The target is 5-carboxymethyl-2-hydroxymuconate isomerase from Roseobacteraceae.

Target sequence: MPHVVIEYAEAHLGEPAITALMQAAYEVCATSGVMQPEDVKVRAIPLRHLLLQGGAESFVHITLSLLAGRTPEQKEGHAIALRTRLTADFPDIDALSIDIRDMDPAAYKNAFGSGERGDRVLV

Starting nanobody, numbered sequentially along its chain: QVQLQESGGGLVQAGGSLRLSCAASGNIVSTSYNGWYRQAPGKEREFVAAIFAAGLIYYADSVKGRFTISRDNAKNTVYLQMNSLKPEDTAVYYCASKLNRYWGQGTQVTVSS

Here is the predicted structure of the unmutated complex.
């Protein structure tokens, strides 16, 4: 169950920019072959206060959390794919970083609300 | 470091058209986010339209089908073509560049009924 958490500089990435960034991050995850597209959850957290060096003002940090089981090479390749897409789409971001973290399957559980989904195999 | 100057505002009748221009002092239009925002008296500034470095375009729902954002890289200029103008489009229009890092001083658009 991949969680994509995007922390961003609110003063510089307005609603259309963060919306486009969320969609781009989703697309990289959805086409990766290492996670199920329907399981990917993307959210953005606006940051009002930042202290950055070297005159940097715009900031984006992505934490991707997914169930453990990918190799280090798979995680590095996916982090590079995210960086490649986002630098192409958003060359104006002064500070962009991506971190991929494993979740322990014994400690991560999910549920779905009432509706048509039923039980789902976790990835 | 980058200066932006809007032009093309004015008084127009409802149903009319205007074309706003945003001239940039740096060579940034082809490789940067460029957006248009507007602020009516007593209201918060709101998003109007944006064109991203790769050419992706977004519009606010209130202007879709009536406004068109474009750019001319040779002139380092971004445009907002505003058609079918309504009194509620009356505002000061601002251009922004480099993910809202740089802002112009604004141009007044007044739409009379």
């Amino acid at each position: 169950m991949p969680h994509v958490v995007i922390e961003y500089a609110e003063a510089h990435l307005g609603e259309p920019a963060i919306t486009a960034l969320m969609q781009a991050a989703y697309e990289v995850c959805a086409t990766s072959g290492v996670m199920q597209p329907e399981d990917v959850k993307v959210r953005a957290i606006p940051l009002r206060h930042l202290l950055l060096q070297g005159g940097a003002e715009s900031f984006v940090h992505i934490t991707l959390s997914l169930l453990a089981g990918r190799t280090p090479e798979q995680k590095e390749g996916h982090a590079i794919a995210l960086r490649t897409r986002l630098t192409a789409d958003f060359p104006d971001i002064d500070a962009l970083s991506i971190d991929i973290r494993d979740m322990d399957p014994a400690a991560y559980k999910n549920a779905f609300g009432s509706g048509e989904r039923g039980d789902r195999v976790l990835v | 470091q980058v200066q932006l100057q809007e032009s093309g505002g004015g008084l127009v009748q409802a149903g009319g058209s205007l074309r706003l221009s945003c001239a940039a002092s740096g060579n940034i239009v082809s490789t940067s986010y460029n957006g248009w925002y507007r602020q009516a008296p007593g209201k918060e500034r709101e998003f109007v339209a944006a064109i991203f470095a790769a050419g992706l375009i977004y519009y606010a729902d209130s202007v879709k089908g009536r406004f068109t954002i474009s750019r001319d890289n040779a002139k380092n200029t971004v445009y907002l073509q505003m058609n079918s103008l309504k009194p509620e489009d009356t505002a000061v229009y601002y251009c922004a560049s480099k993910l809202n890092r740089y802002w112009g001083q604004g141009t007044q658009v007044t739409v009379s009924s």

All structures and binding outcomes here are computed predictions, not laboratory measurements.

## Mutant 1: S32I/F52I

Does S32I/F52I help or hurt the starting binder, our first baseline?

Prediction: It hurts badly. In the baseline, S32 in CDR1 hydrogen-bonds to target D92, and F52 in CDR2 rests against target A17, A20 and F90. The mutant has no reliable docking position. Losing either the hydroxyl or the aromatic ring could be responsible.

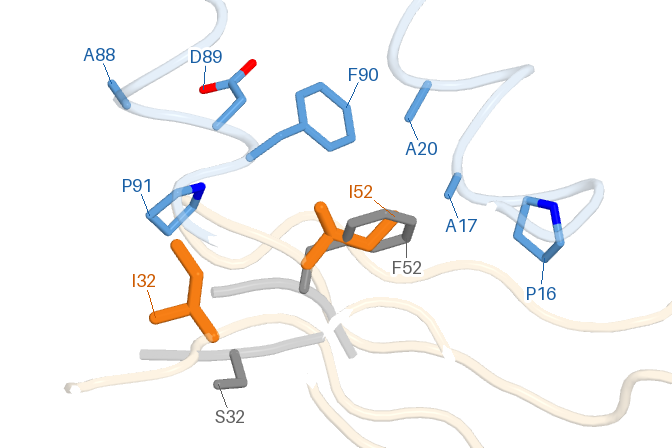
S32I/F52I near target A17, A20, F90 and P91, with old side chains gray, new ones orange and target residues blue. Each close-up shows one of several predicted models, with close polar atoms joined by dashes; a bond that most other predictions lack is treated as absent in the text.

## Mutant 2: S32R

Is binding diminished in the S32R mutant?

Prediction: Yes, diminished. Arginine might seem a good replacement for serine's hydrogen bond to the acidic target D92, but the model cannot place this binder confidently. The site may lack room for a long side chain.

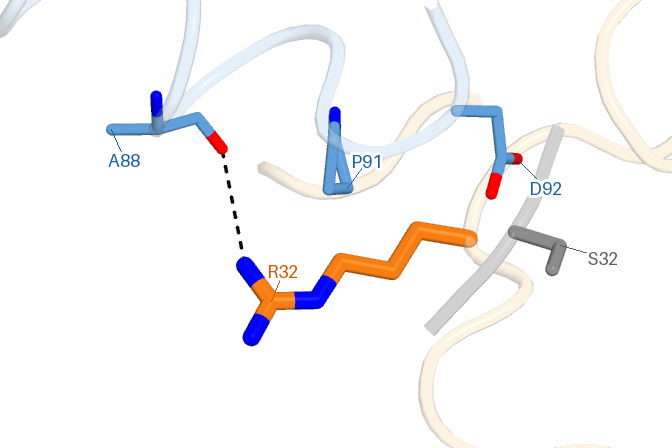
S32R near target A88, P91 and D92.

## Mutant 3: Y58F

Does Y58F affect how the binder holds the target?

Prediction: It seems to: binding weakens. Y58 in CDR2 lies against target P16 and A20. Phenylalanine keeps the ring, yet the docking becomes uncertain, which those contacts do not explain.

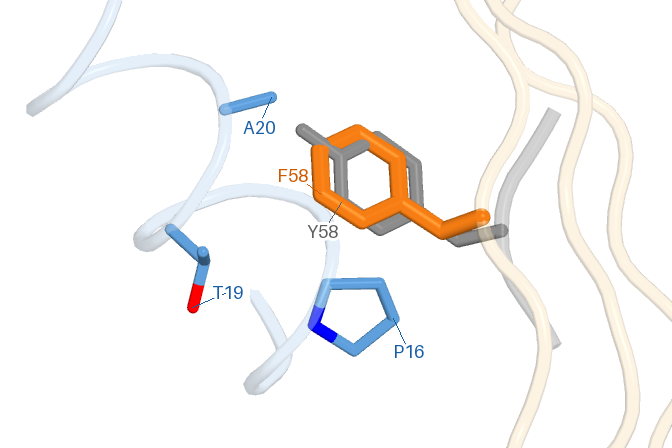
Y58F near target P16, T19 and A20.

## Mutant 4: L56Y/L99K

Does L56Y/L99K give the target a stronger partner than the baseline?

Prediction: No, a far weaker one. Binder L56 only grazes target A20, while L99 in CDR3 nestles against target L13, D92 and I93. No dependable pose remains. A charge in that partly hydrophobic site is a plausible cause, though L56Y may contribute.

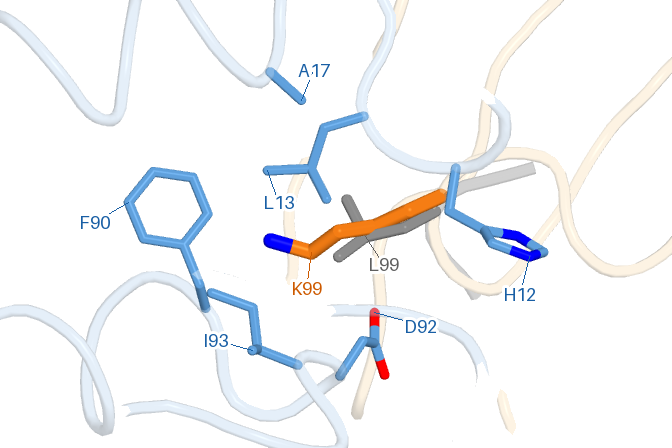
L99K, overlaid on the baseline pose, near target L13, D92 and I93.

## Mutant 5: L99T/N100D

Is L99T/N100D a neutral change for binding?

Prediction: No, it is very detrimental. The mutant has no settled placement. Threonine offers less hydrophobic surface than leucine to target L13 and I93. Aspartate replaces an asparagine that skims target A11 and H12, adding negative charge near an acidic surface. Either could matter.

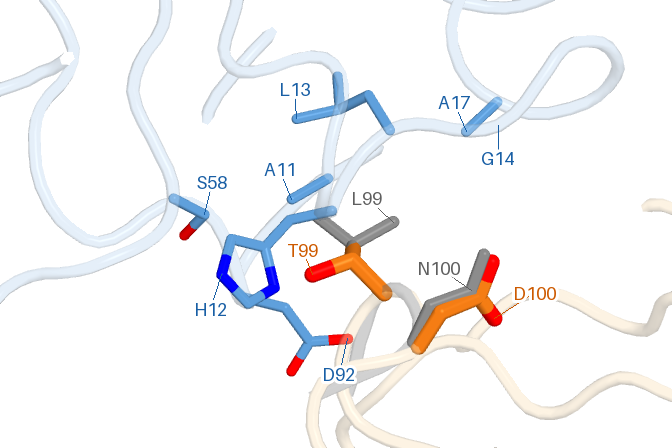
L99T/N100D, overlaid on the baseline pose, near target A11, H12, L13 and D92.

## Mutant 6: N100R

What consequence does N100R have for binding?

Prediction: Binding becomes stronger. Where asparagine made only glancing contact, arginine lies against target H12 and G14, probably helped by its length. Elsewhere, binder Y33 and A50 meet target P16, and binder K98 forms a salt bridge with target D92. N100R joins the baseline.

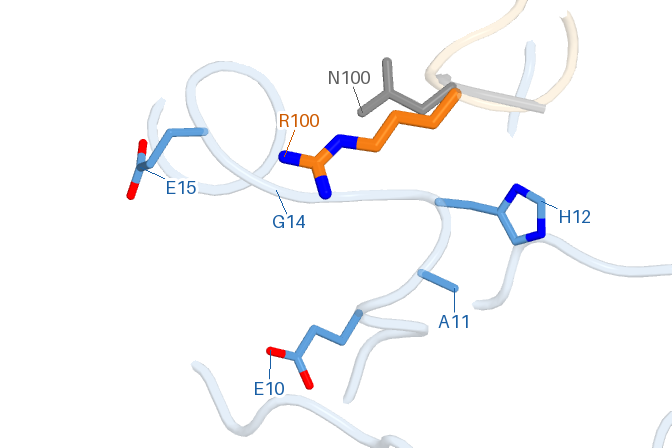
N100R near target A11, H12 and G14.

## Mutant 7: A54R

Does A54R help or hurt?

Prediction: It helps. Alanine at this CDR2 position has no lasting contact with the target. Arginine reaches target A88 and forms a salt bridge with D89, apparently extending the interface to an unused charge. A54R is carried forward.

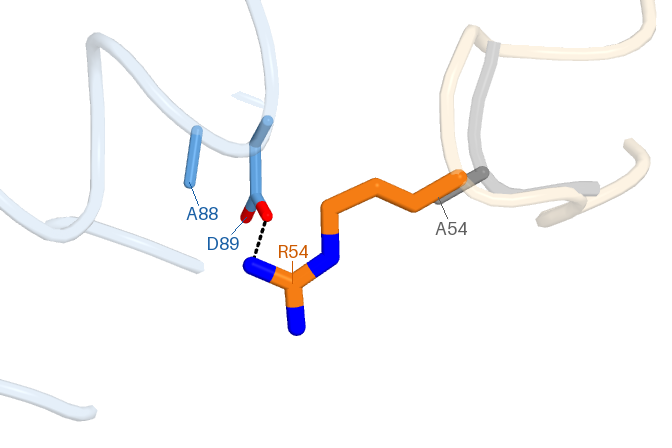
A54R near target A88 and D89.

## Mutant 8: R100N

Is binding diminished by the reversion R100N?

Prediction: Yes, diminished. In the current baseline, R100 rests on target H12, and their backbones share a hydrogen bond. Asparagine merely brushes target A11 and H12, and binder R54 now sits near the like-charged target R85. Arginine may hold CDR3 where the backbone bond can form.

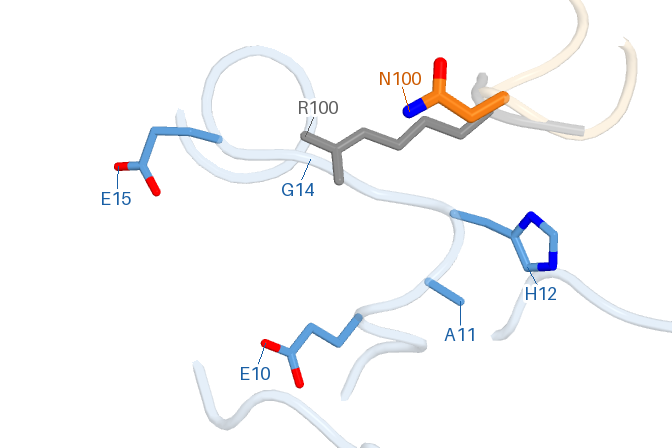
R100N near target A11, H12 and G14.

## Mutant 9: S32K/Y58F

Does S32K/Y58F affect binding?

Prediction: It seems to: binding weakens sharply. The baseline's S32 bonds to target D92 and its Y58 covers target P16 and A20, but the mutant cannot be docked reliably. Both mutations are suspects, since Y58F and a long, basic residue at 32 each fared poorly earlier.

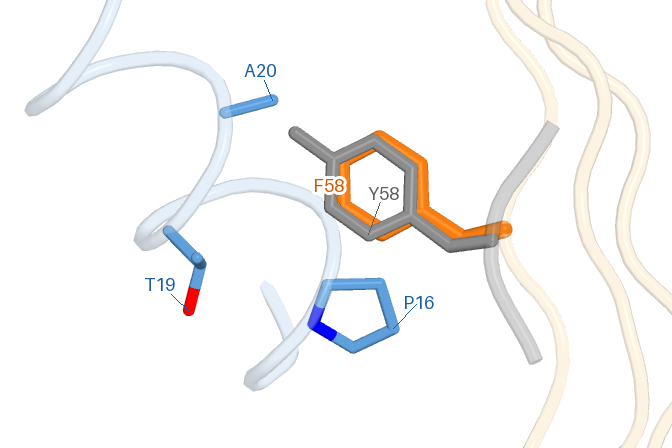
Y58F near target P16, T19 and A20.

## Mutant 10: A50M

Does A50M make a stronger partner for the target?

Prediction: No, a much weaker one. Binder A50 sits against target P16, and with methionine no convincing pose emerges. The larger side chain probably crowds the proline.

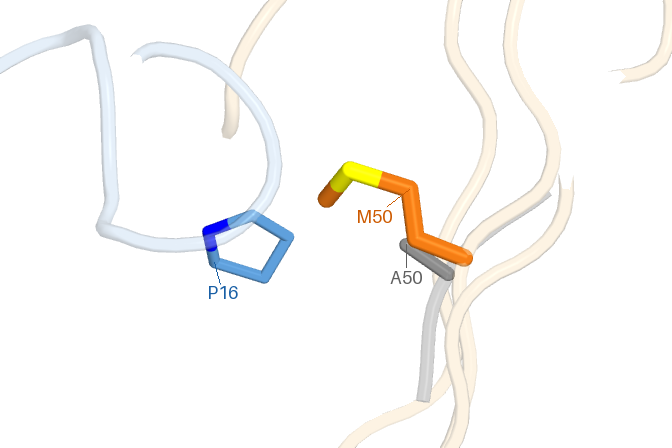
A50M near target P16.

## Mutant 11: Y58V/L99Y

Is Y58V/L99Y neutral for binding?

Prediction: No, it is beneficial. Valine gives up Y58's contacts with target P16 and A20. Y99 keeps leucine's contacts with target L13 and D92, adds A17 and I93, and hydrogen-bonds to D92. Tyrosine's ring and hydroxyl appear to suit this mixed hydrophobic and acidic site, though the pair alone cannot assign credit.

Binder K98 also gains a salt bridge to target D94, while S32 loses its hydrogen bond to target D92, and binder A50 and F52 leave target P16. Both mutations enter the baseline.

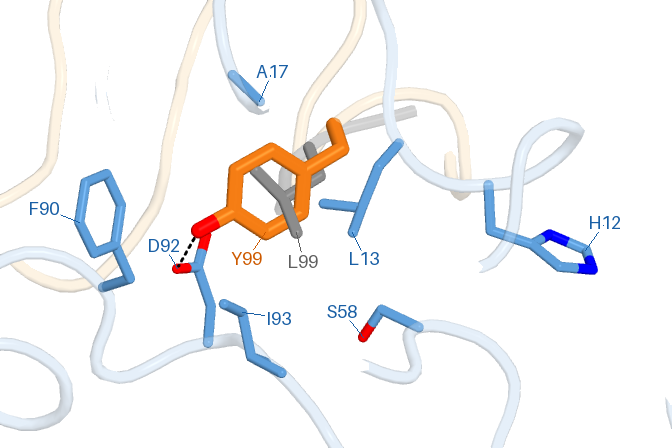
L99Y near target L13, A17, D92 and I93.

## Mutant 12: Y33Q/Y99V

What does Y33Q/Y99V do to binding?

Prediction: Binding becomes far weaker. The pose is no longer trustworthy. Valine lacks Y99's reach and its hydroxyl for target D92. Binder Y33 bonds to D92 through the backbone, which glutamine could also do, but its ring may support the loop. The two effects cannot be separated.

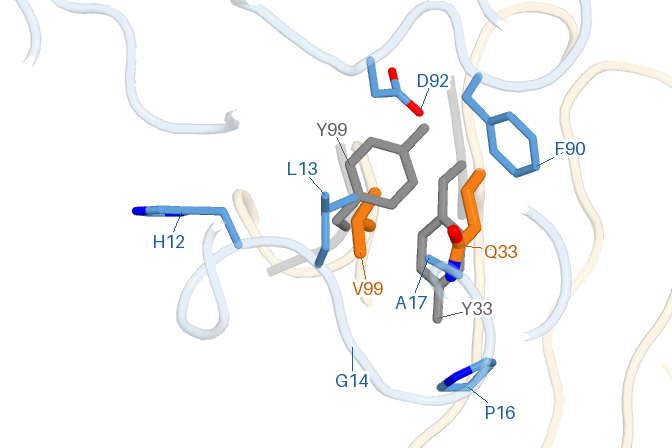
Y33Q/Y99V near target L13, P16, A17 and D92.

## Mutant 13: S32A

Does S32A help or hurt?

Prediction: Neither. S32 now only grazes target D92, and alanine similarly skims P91 and D92. In this baseline the hydroxyl appears dispensable, at least when the side chain stays small. The baseline keeps serine.

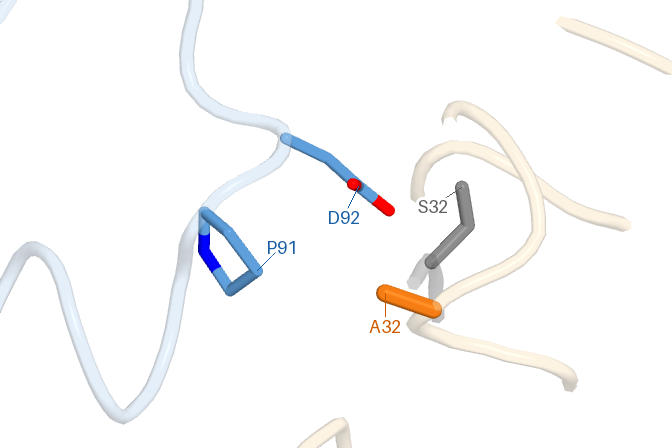
S32A near target P91 and D92.

## Mutant 14: T31Y/F52V

Is binding diminished in the T31Y/F52V mutant?

Prediction: Yes, greatly. Binder position 31 stays peripheral, trading light contact with target P91 and D92 for D89 and P91. V52 touches target P16 instead of phenylalanine's A17, A20 and F90. Binder R54 also leaves target A88, and K98 loses its bridge to target D94. Removing the ring is the likelier cause, though it is not tested alone.

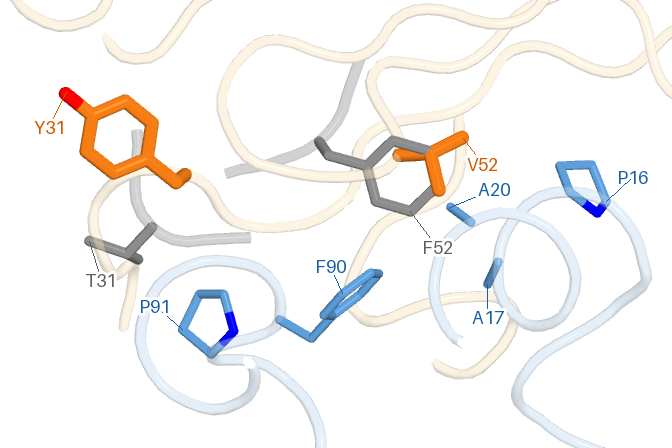
T31Y/F52V near target P16, A17, A20, F90 and P91.

## Mutant 15: Y99L

Does the reversion Y99L affect binding?

Prediction: It seems to: binding weakens. Leucine keeps target L13 and D92 but loses A17, I93 and the hydrogen bond. Binder S32 regains its bond to target D92, and K98 switches from target D94 to D92, without making up the difference. Because V58 remains, this isolates a benefit from tyrosine at 99.

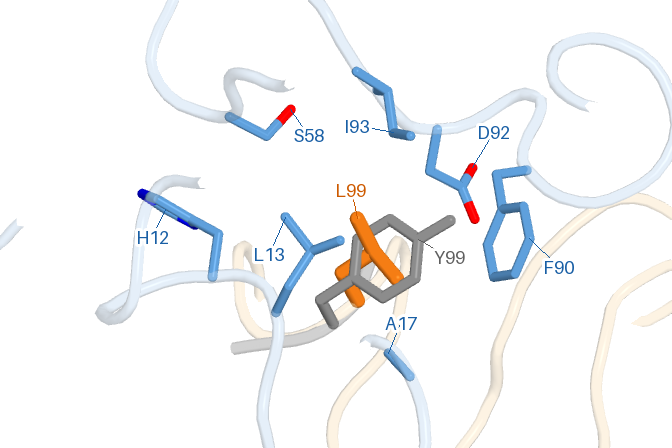
Y99L near target L13, A17, D92 and I93.

## Mutant 16: Y99I

Does Y99I give the target a stronger partner than the baseline?

Prediction: No, a far weaker one. Isoleucine touches target L13, A17 and D92, but loses I93 and the hydrogen bond. Binder R100 also loses its backbone bond with target H12. Branching close to the backbone may distort CDR3, which would fit the poor showing of the mutants carrying threonine or valine here.

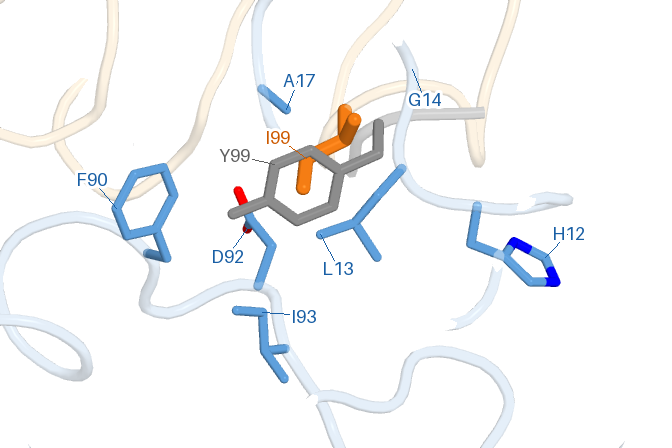
Y99I near target L13, A17, D92 and I93.

## What the target wants

The best design is mutant 11, which carries A54R/Y58V/L99Y/N100R and is predicted to bind far better than the start.

Final sequence: QVQLQESGGGLVQAGGSLRLSCAASGNIVSTSYNGWYRQAPGKEREFVAAIFARGLIVYADSVKGRFTISRDNAKNTVYLQMNSLKPEDTAVYYCASKYRRYWGQGTQVTVSS

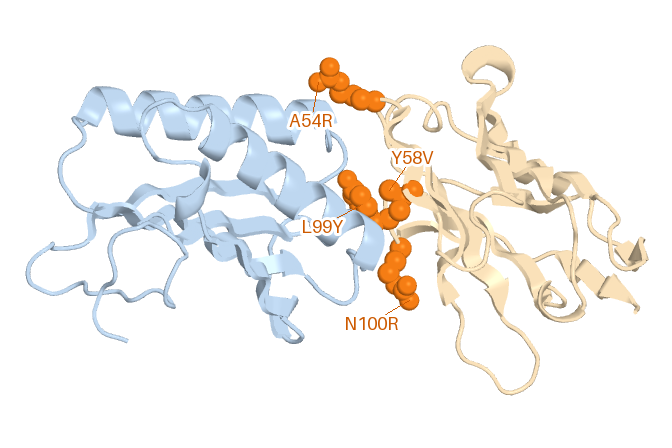
The final complex, with the target pale blue, the binder pale orange and side chains that differ from the start as orange spheres.

The predictions favor an aromatic center bordered by positive charges. At binder position 99 they prefer tyrosine, which spans target L13, A17 and I93 and hydrogen-bonds to D92. Binder F52 covers target A17, A20 and F90, and is probably best left aromatic. Binder F47 and A53 meet target P16 and P91, respectively, while Y33 makes a backbone bond to target D92.

Around this center, arginine is favored at 54 for target D89 and at 100 for target H12. Binder K98 and R101 pair with target D94 and E57, although neither is varied here.

The predictions argue against large side chains at binder positions 32 and 50, and against smaller replacements for Y99, especially those branched near the backbone. At 58, phenylalanine is disfavored, while valine is tolerated alongside Y99.